The starting design is a helical minibinder of 69 residues, set against the MJ1316 RNA cyclic group end recognition domain-containing protein from the TACK group.

Target sequence: MRKGKVRAILESMIWDARNRREDYRIIFRDRGMPNDVSEVRGDEIEVRSDRIVLRDGREIPHHRIIAIWRGNELLYIVHER

Starting design: NKEVENMAELLRGILSDEQYERAKRYAKRLGMSFEEYVQEVMEEAKRRGYEGSPVGVAPIIDERTKRLQ

Predicted structure:
């Protein structure tokens, strides 16, 4: 199975010691929140092969992630149109 | 200015079309481009303690457009 961009970025966050997990912001679609998005820090999640697990136990599939930000860099964004 | 361009791109993915158009009109009234406006909002977000929080920037964008009402 080919890795998606989201999975590759999250694996890099986990395994490359030069990356600081607390600098990552993972933005995902979350109906009911302002702008229907929420964010979590990279150090607040567990990364699985096809999803992330939040501290409250919610599991967010990688395809619901719409952007990944690190420091002042945009590492990933969904271009749906 | 790469940082501002990156944030502007992210905001286009978060903001509704209506919010985006309001922000552009607001920036134009101030004599600035949308990217220039985003830069000011990013500086305000830092002052409020939201440095490194893109989702925190989006509400500030729309908050200011409402104050001109």
């Amino acid at each position: 199975m080919r890795k998606g961009k989201v999975r590759a970025i999250l694996e890099s966050m986990i395994w490359d010691a030069r990356n600081r997990r607390e600098d990552y912001r993972i933005i995902f679609r979350d109906r009911g929140m302002p702008n229907d998005v929420s964010e979590v820090r990279g150090d607040e999640i567990e990364v699985r092969s096809d999803r992330i697990v939040l501290r409250d136990g919610r599991e967010i599939p990688h395809h619901r992630i719409i952007a990944i930000w690190r420091g002042n860099e945009l590492l990933y964004i969904v271009h749906e149109r | 200015n790469k940082e501002v361009e990156n944030m502007a791109e992210l905001l286009r993915g978060i903001l509704s079309d209506e919010q985006y158009e309001r922000a552009k009109r607001y920036a134009k009234r101030l004599g600035m481009s949308f990217e220039e406006y985003v830069q000011e909002v990013m500086e305000e977000a830092k002052r409020r303690g939201y440095e490194g929080s893109p989702v925190g920037v989006a509400p500030i964008i729309d908050e200011r457009t409402k104050r001109l009402q």

The binder rests mainly on the target's strands. Its first helix covers target Trp69, Asn72 and Leu74, while binder Ile14 and Gln19 meet the target's loop residue Asn35. The start of helix 4 and the loop before it lie against target Arg25, Ile27, Val37, Glu39 and Trp69. All structures and binding outcomes here are computed, reflecting predicted interface quality without support from experiment. Each mutant is made from, and compared with, the best design so far, called the incumbent.

## Mutant 1

In helix 1, Asn6 and Leu10 both touch target Trp69; Asn6 also hydrogen-bonds to the target's Asn72 backbone, and Leu10 meets target Leu74. Pro59 has no steady contact. What does N6E+L10P+P59Y do?

Prediction: Predicted affinity is much lower, and no reliable pose emerges. Proline probably disrupts helix 1, though the other mutations may contribute.

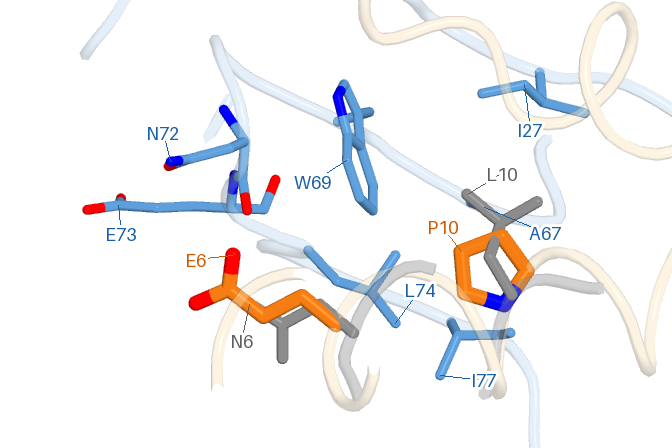
L10P and N6E laid onto the incumbent's pose near target Trp69, Asn72 and Leu74, with old side chains gray, new ones orange and target residues blue. Here and below, any dashes link polar atoms that lie close in one sampled model; a bond that most other predictions lack is treated as absent in the text.

## Mutant 2

Glu3 leans on target Asn72, and Asp17 in helix 2 grazes target Arg81. How does E3D+D17P fare?

Prediction: It is a far poorer predicted binder, with no dependable placement. Both new residues tend to suit helix interiors poorly, so local structure may suffer.

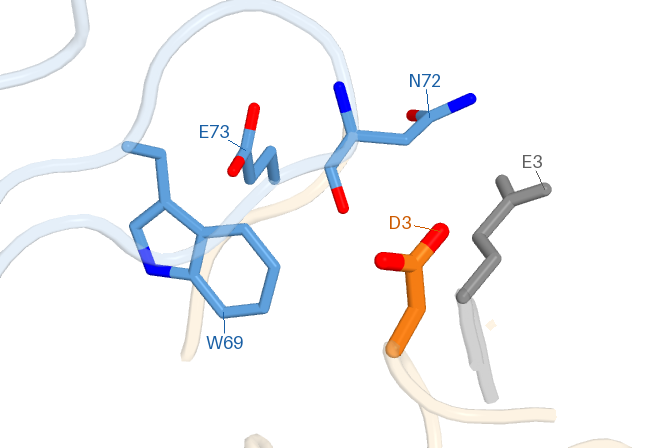
E3D beside target Trp69, Asn72 and Glu73.

## Mutant 3

In the binder's loop, Glu51 lacks a steady partner, while the Gly52 backbone hydrogen-bonds to target Arg25. What follows from E51G+G52Y?

Prediction: The calculation disfavors it and leaves the pose uncertain. A bulky ring may be hard for this loop to accommodate.

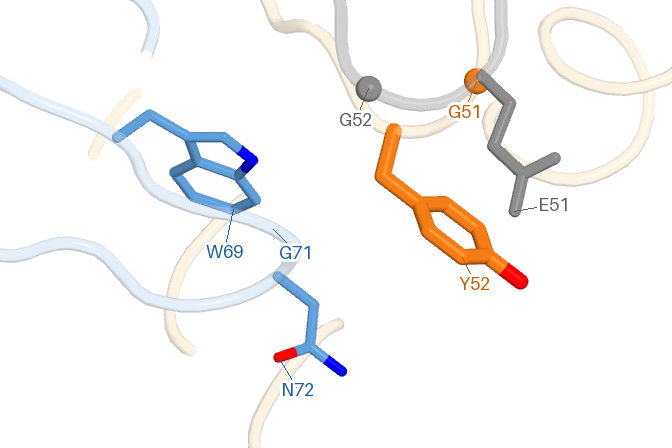
E51G+G52Y laid onto the incumbent's pose near target Trp69, Gly71 and Asn72.

## Mutant 4

Lys2 makes no lasting contact, whereas Leu10 sits against target Trp69 and Leu74. What about K2R+L10G?

Prediction: A much weaker binder is expected, and its position is unresolved. The likely cause is glycine, which removes a hydrophobic side chain and loosens helices.

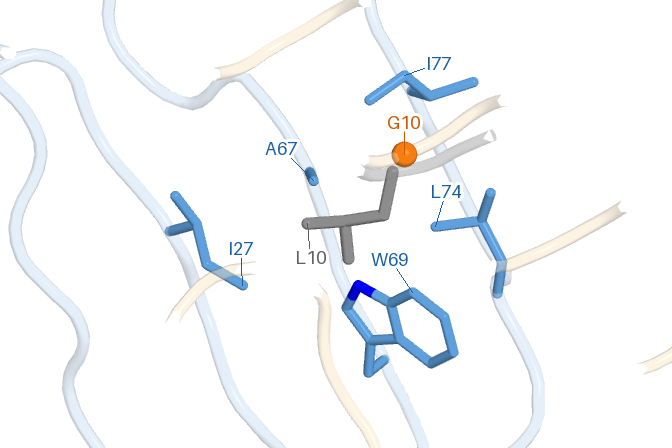
L10G facing target Ala67, Trp69 and Leu74.

## Mutant 5

Ile14 rests against target Asn35, and Gln19 in helix 2 hydrogen-bonds to it. How does I14H+Q19S compare?

Prediction: The pair is expected to reduce affinity sharply, and yields no trustworthy pose. Changing both residues may release the hold on that target loop.

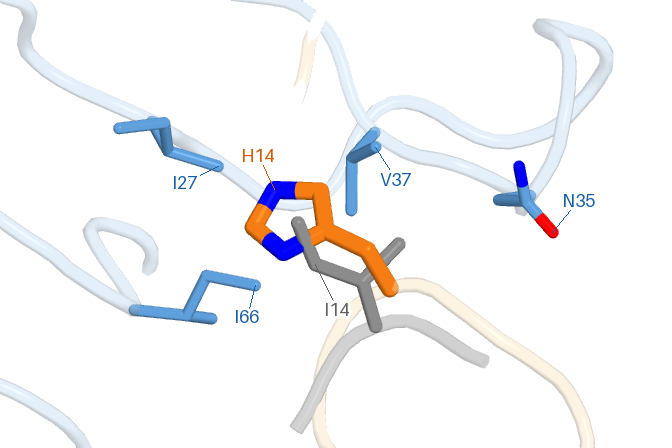
I14H laid onto the incumbent's pose near target Asn35, Val37 and Ile66.

## Mutant 6

Glu3 touches target Asn72, and loop residue Ser53 hydrogen-bonds to target Glu39. What comes of E3Y+S53T?

Prediction: Predicted affinity is lower. With no settled pose, contacts cannot show which mutation is responsible.

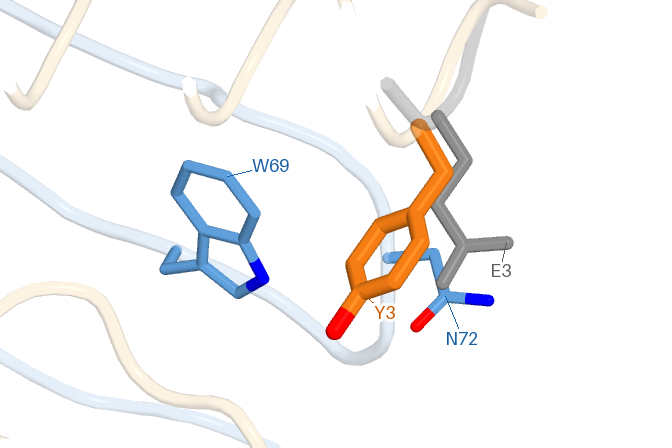
E3Y beside target Trp69 and Asn72.

## Mutant 7

Leu10 contacts target Trp69 and Leu74, Gly13 only brushes target Arg29 and Ile77, and Tyr20 has no steady contact. What does L10V+G13R+Y20F do?

Prediction: The calculation favors it, and it becomes the incumbent. Val10 sits against target Ala67, Leu74 and Ile77. Arg13 lies along target Ile77 and Val78, hydrogen-bonds to the latter's backbone, and uses its own backbone to bond to target Arg29. Phe20 stays out of contact.

Binder Pro54 gains target Ile27, while Glu3 and Asn6 let go of target Asn72 and Met7 leaves target Trp69. Arginine's long, polar-tipped side chain plausibly extends the interface, but this mutant alone cannot assign credit.

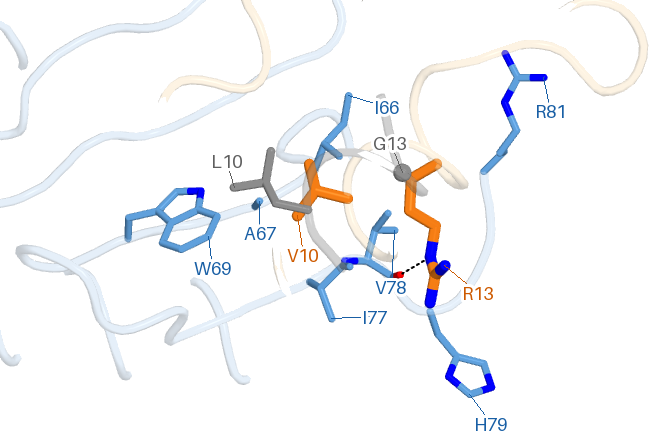
G13R and L10V near target Ala67, Ile77 and Val78.

## Mutant 8

The Gly52 backbone bonds to target Arg25, and Pro59 in helix 4 skims target Asn35. Where does G52D+P59D stand?

Prediction: It is a poorer predicted binder. Asp59 hydrogen-bonds to target Asn35, and Glu3 and Val10 pick up target Asn72 and Trp69 respectively, but Asp52 hardly reaches target Arg25. Disturbing the loop or placing aspartate in helix 4 may outweigh the added contacts.

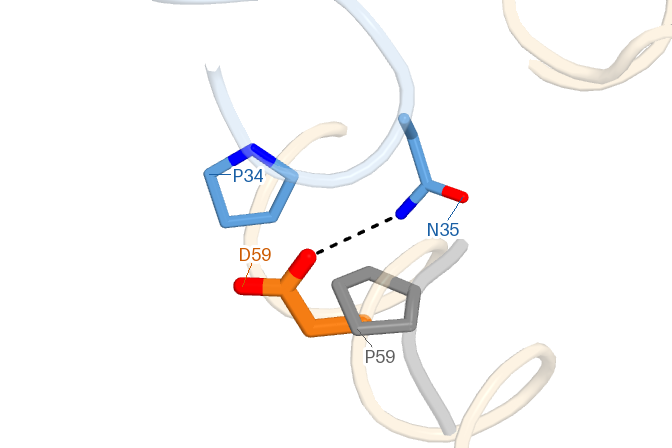
P59D beside target Pro34 and Asn35.

## Mutant 9

Arg13 engages target Arg29, Ile77 and Val78. What is the effect of R13V alone?

Prediction: The mutation is expected to reduce affinity. Val13 keeps the backbone bond to target Arg29 and contact with target Ile77, but loses target Val78. Helix 1 gains some packing elsewhere, while Gly52 loses its bond to target Arg25. Valine seems too short to replace arginine and has no side-chain hydrogen-bond donor.

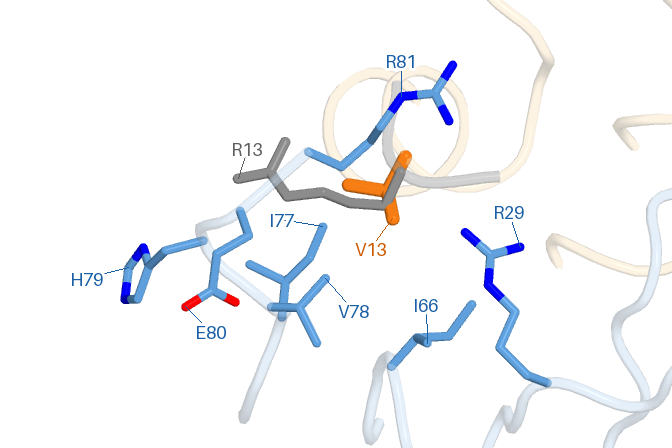
R13V near target Arg29, Ile77 and Val78.

## Mutant 10

The Arg13 side chain hydrogen-bonds to the backbone of target Val78. What happens when R13E reverses its charge?

Prediction: A weaker binder is expected. Glu13 lies against target Ile77, Val78 and Arg81, but that hydrogen bond is gone, as is the one from Gly52 to target Arg25. Glutamate cannot donate to a backbone carbonyl, which suggests that packing alone does not match arginine.

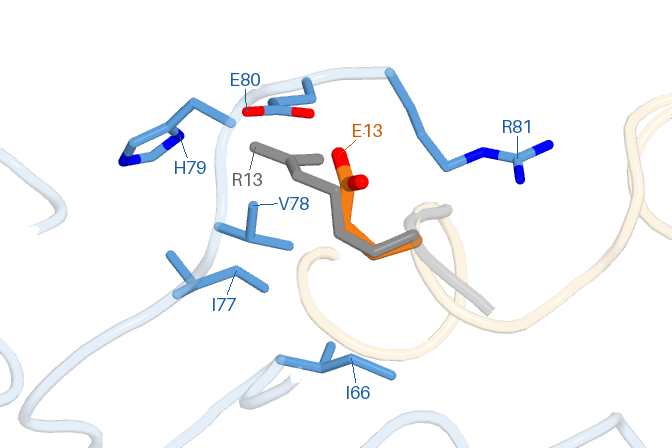
R13E near target Ile77, Val78 and Arg81.

## Mutant 11

Glu3 now has no steady partner, and Pro54, at the start of helix 4, touches target Ile27. How does E3V+P54S fare?

Prediction: Predicted affinity is higher, and both mutations carry forward. Val3 meets target Asn72. Ser54 keeps target Ile27, hydrogen-bonds to target Trp69 and makes a backbone bond to target Glu39. Met7 and Val10 gain target Trp69, and Arg13 gains target Ile66, although Gly52 loses its bond to target Arg25. Serine offers a hydroxyl and a backbone NH that proline lacks, which may explain the gain, but Val3 could share in it.

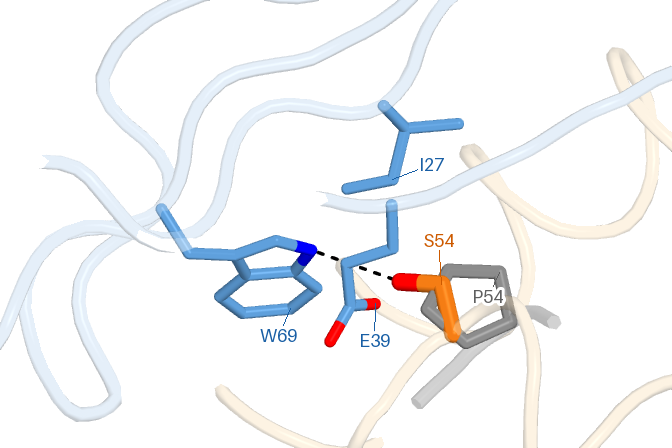
P54S among target Ile27, Glu39 and Trp69.

## Mutant 12

Val10 nestles against target Ala67, Trp69, Leu74 and Ile77, and Val55 against target Ile27, Val37, Ser38 and Glu39. What does enlarging both with V10I+V55I do?

Prediction: The mutant is disfavored by the calculation. Ile10 loses target Ile77 and Ile55 loses target Ile27. Binder Leu15 and Asp62 gain hydrogen bonds, but Met7 and Gln19 lose their contacts. The extra bulk may shift a close fit.

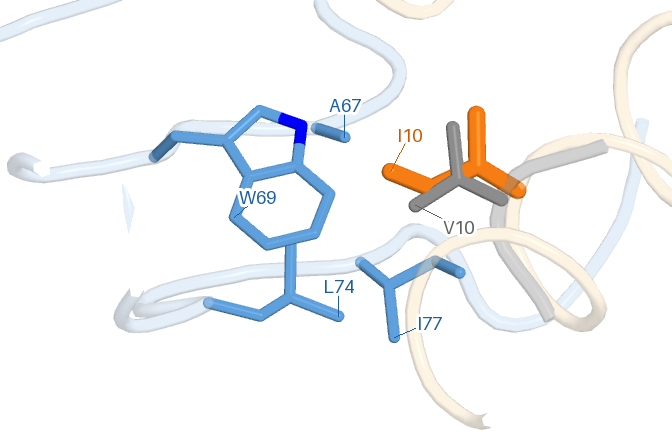
V10I facing target Ala67, Trp69, Leu74 and Ile77.

## Mutant 13

Asn6 lies against target Trp69 and Leu74, and Gln19 bonds to target Asn35. What about N6I+Q19N?

Prediction: Predicted affinity is far lower, with no reliable placement. The shorter Asn19 may fall short of its partner, or branched Ile6 may fit poorly.

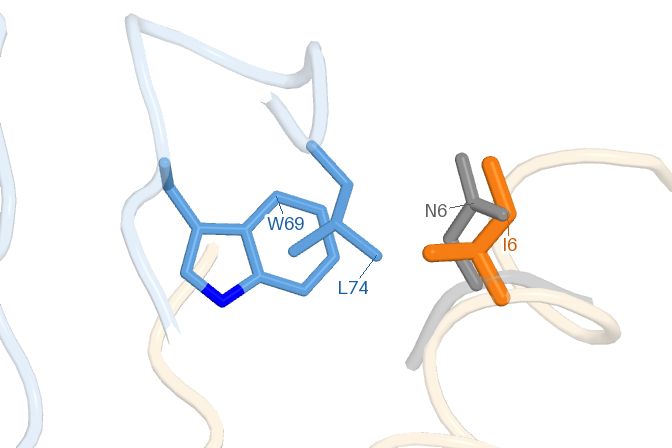
N6I beside target Trp69 and Leu74.

## Mutant 14

Pro59 sits in helix 4 without a lasting target contact. What does P59Q do?

Prediction: It is expected to enhance affinity greatly, giving a new incumbent. Gln59 has no steady contact either, and Val10 loses target Ile77, so contacts do not explain the result. Glutamine may steady the helix, although replacing this proline with tyrosine or aspartate, alongside other mutations, brings no gain.

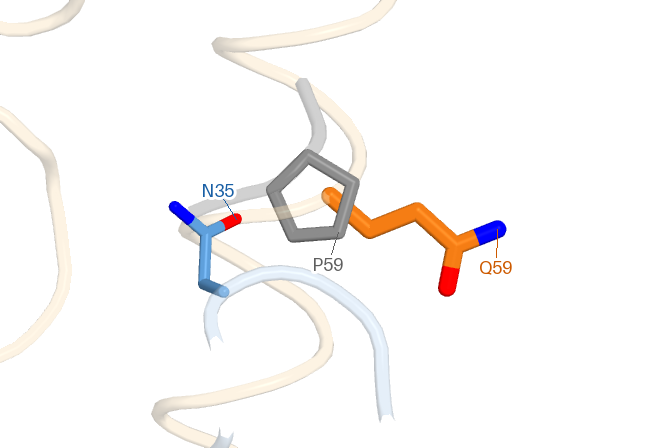
P59Q near target Asn35.

## Mutant 15

Glu51 and Gly52 both graze target Arg25, and Gly52 also brushes target Glu39. How does E51G+G52K compare?

Prediction: Predicted affinity is about the same, so the incumbent stays. Gly51 has no steady contact, and Lys52 hydrogen-bonds to target Asn72. In this setting the loop appears to tolerate a flexible side chain without profiting from it.

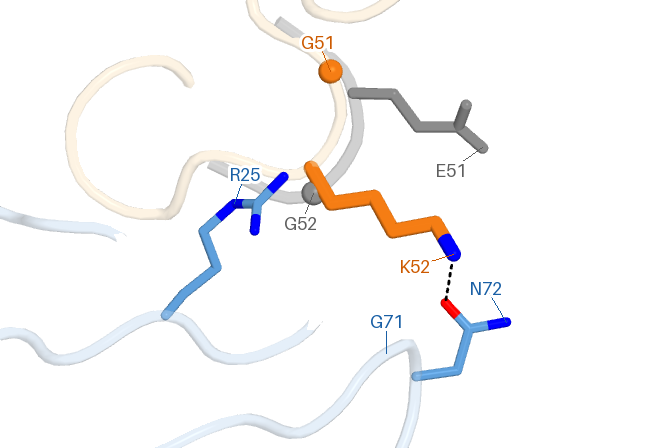
E51G+G52K near target Arg25, Gly71 and Asn72.

## Mutant 16

Val10 contacts target Ala67, Trp69 and Leu74, while Leu15, in the loop after helix 1, just reaches target Asn35. What comes of V10I+L15G?

Prediction: This is a much poorer predicted binder. Ile10 loses target Leu74, Met7 loses target Trp69 and Arg13 loses target Ile66, though Ile14 gains a backbone bond to target Arg29. Isoleucine may again be too bulky, and Gly15, which has no steady contact, may loosen the binder's fold.

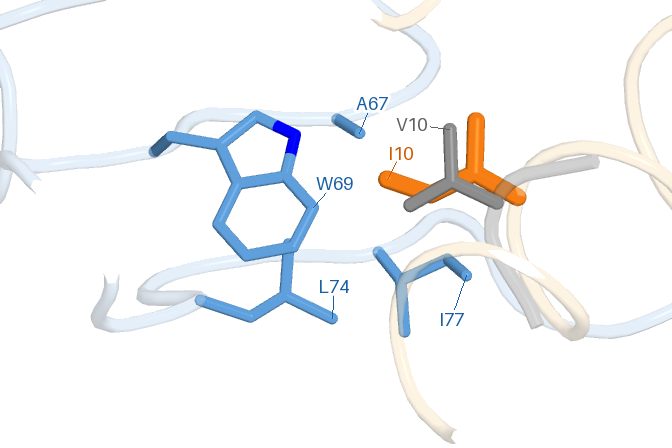
V10I near target Ala67, Trp69, Leu74 and Ile77.

## Mutant 17

Arg13 holds target Arg29, Ile66, Ile77 and Val78. Ser54 meets target Ile27, Glu39 and Trp69, and Val55 meets target Ser38 and Glu39. What does R13F+S54R+V55Y do?

Prediction: The calculation strongly disfavors it and finds no convincing pose. Phenylalanine cannot supply arginine's side-chain hydrogen bond, and large residues probably crowd the start of helix 4.

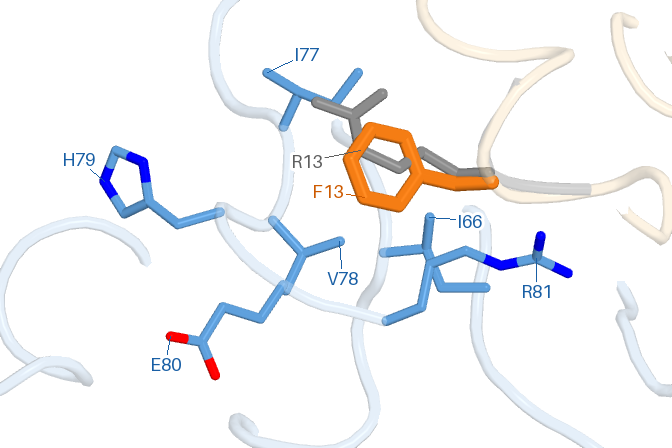
R13F near target Ile66, Ile77 and Val78.

## Mutant 18

Glu51 skims target Arg25, and Asp62 in helix 4 has no steady partner. Where does E51G+D62N stand?

Prediction: Expected affinity is essentially unchanged, and neither mutation is kept. Gly51 still skims target Arg25, and Asn62 hydrogen-bonds to target Asn35. Such a peripheral bond may do little more than replace one to water.

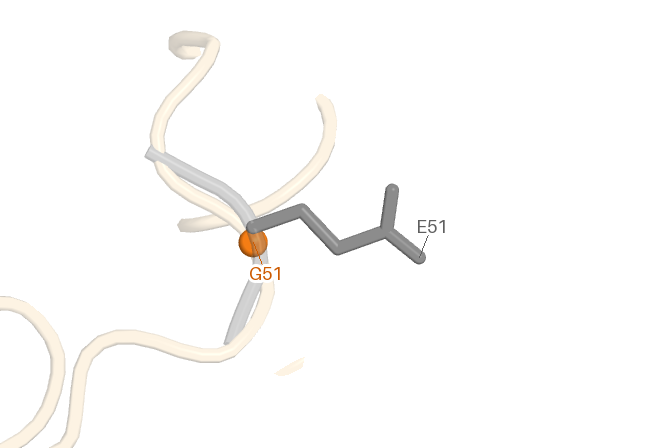
E51G, with no target residue close enough to draw.

## Mutant 19

Neither binder Gln39 in helix 3 nor Gly56 in helix 4 steadily touches the target. What follows from Q39E+G56K?

Prediction: It is a comparable predicted binder, and the incumbent stands. Val55 gains target Ile27 and Val37, and Gln59 gains target Pro34. Both new side chains stay off the interface, which may be why little changes overall.

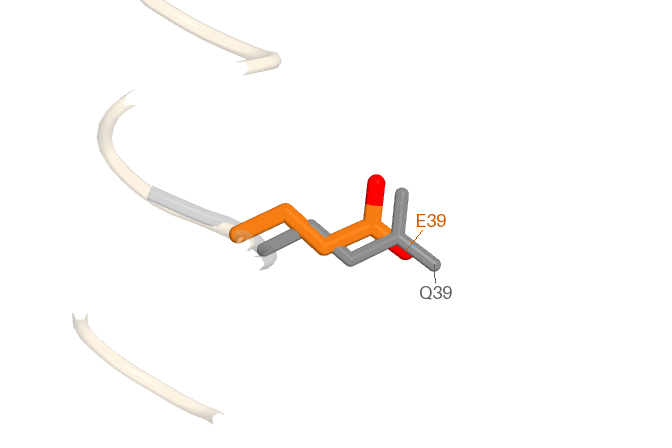
Binder mutation Q39E, with no target residue near enough to show.

## What the target wants

The best design overall is mutant 14, which carries E3V+L10V+G13R+Y20F+P54S+P59Q. It is a far better predicted binder than the start, with a confidently modelled interface.

Final design: NKVVENMAEVLRRILSDEQFERAKRYAKRLGMSFEEYVQEVMEEAKRRGYEGSSVGVAQIIDERTKRLQ

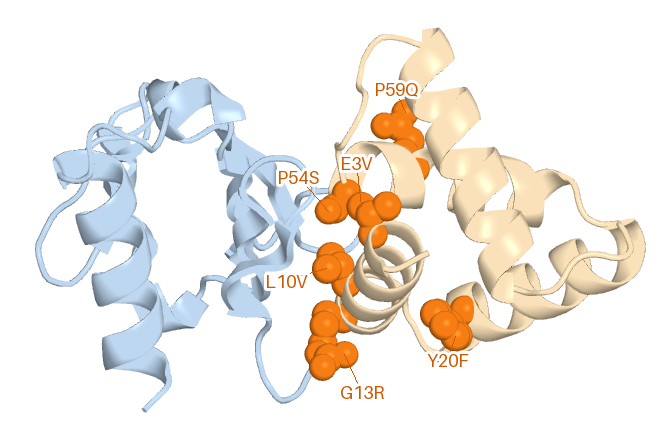
The whole final complex, with the target pale blue, the binder pale orange and side chains that differ from the start as orange spheres.

The predictions favor an intact first helix laid across target Ala67, Trp69 and Leu74, using Asn6, Met7 and a compact hydrophobic residue at position 10. Valine serves there, while mutants containing isoleucine, glycine or proline are disfavored, always in company with other mutations. At position 13, single mutations support arginine over valine or glutamate, probably because it both covers target Ile77 and Val78 and donates a hydrogen bond to the target's backbone.

At the start of helix 4, the predictions favor small residues: Ser53, Ser54 and Val55 hydrogen-bond to target Glu39 through side chain or backbone, and Ser54 also bonds to target Trp69. They also favor keeping hydrophobic Ile14 and polar Gln19 against target Asn35, and glutamine over proline at position 59, despite its lack of steady contact.

The calculations argue against bulk at positions 54 and 55 and against changes likely to loosen the fold. Extra hydrogen bonds from positions 52, 59 or 62 bring no predicted gain in the combinations tried.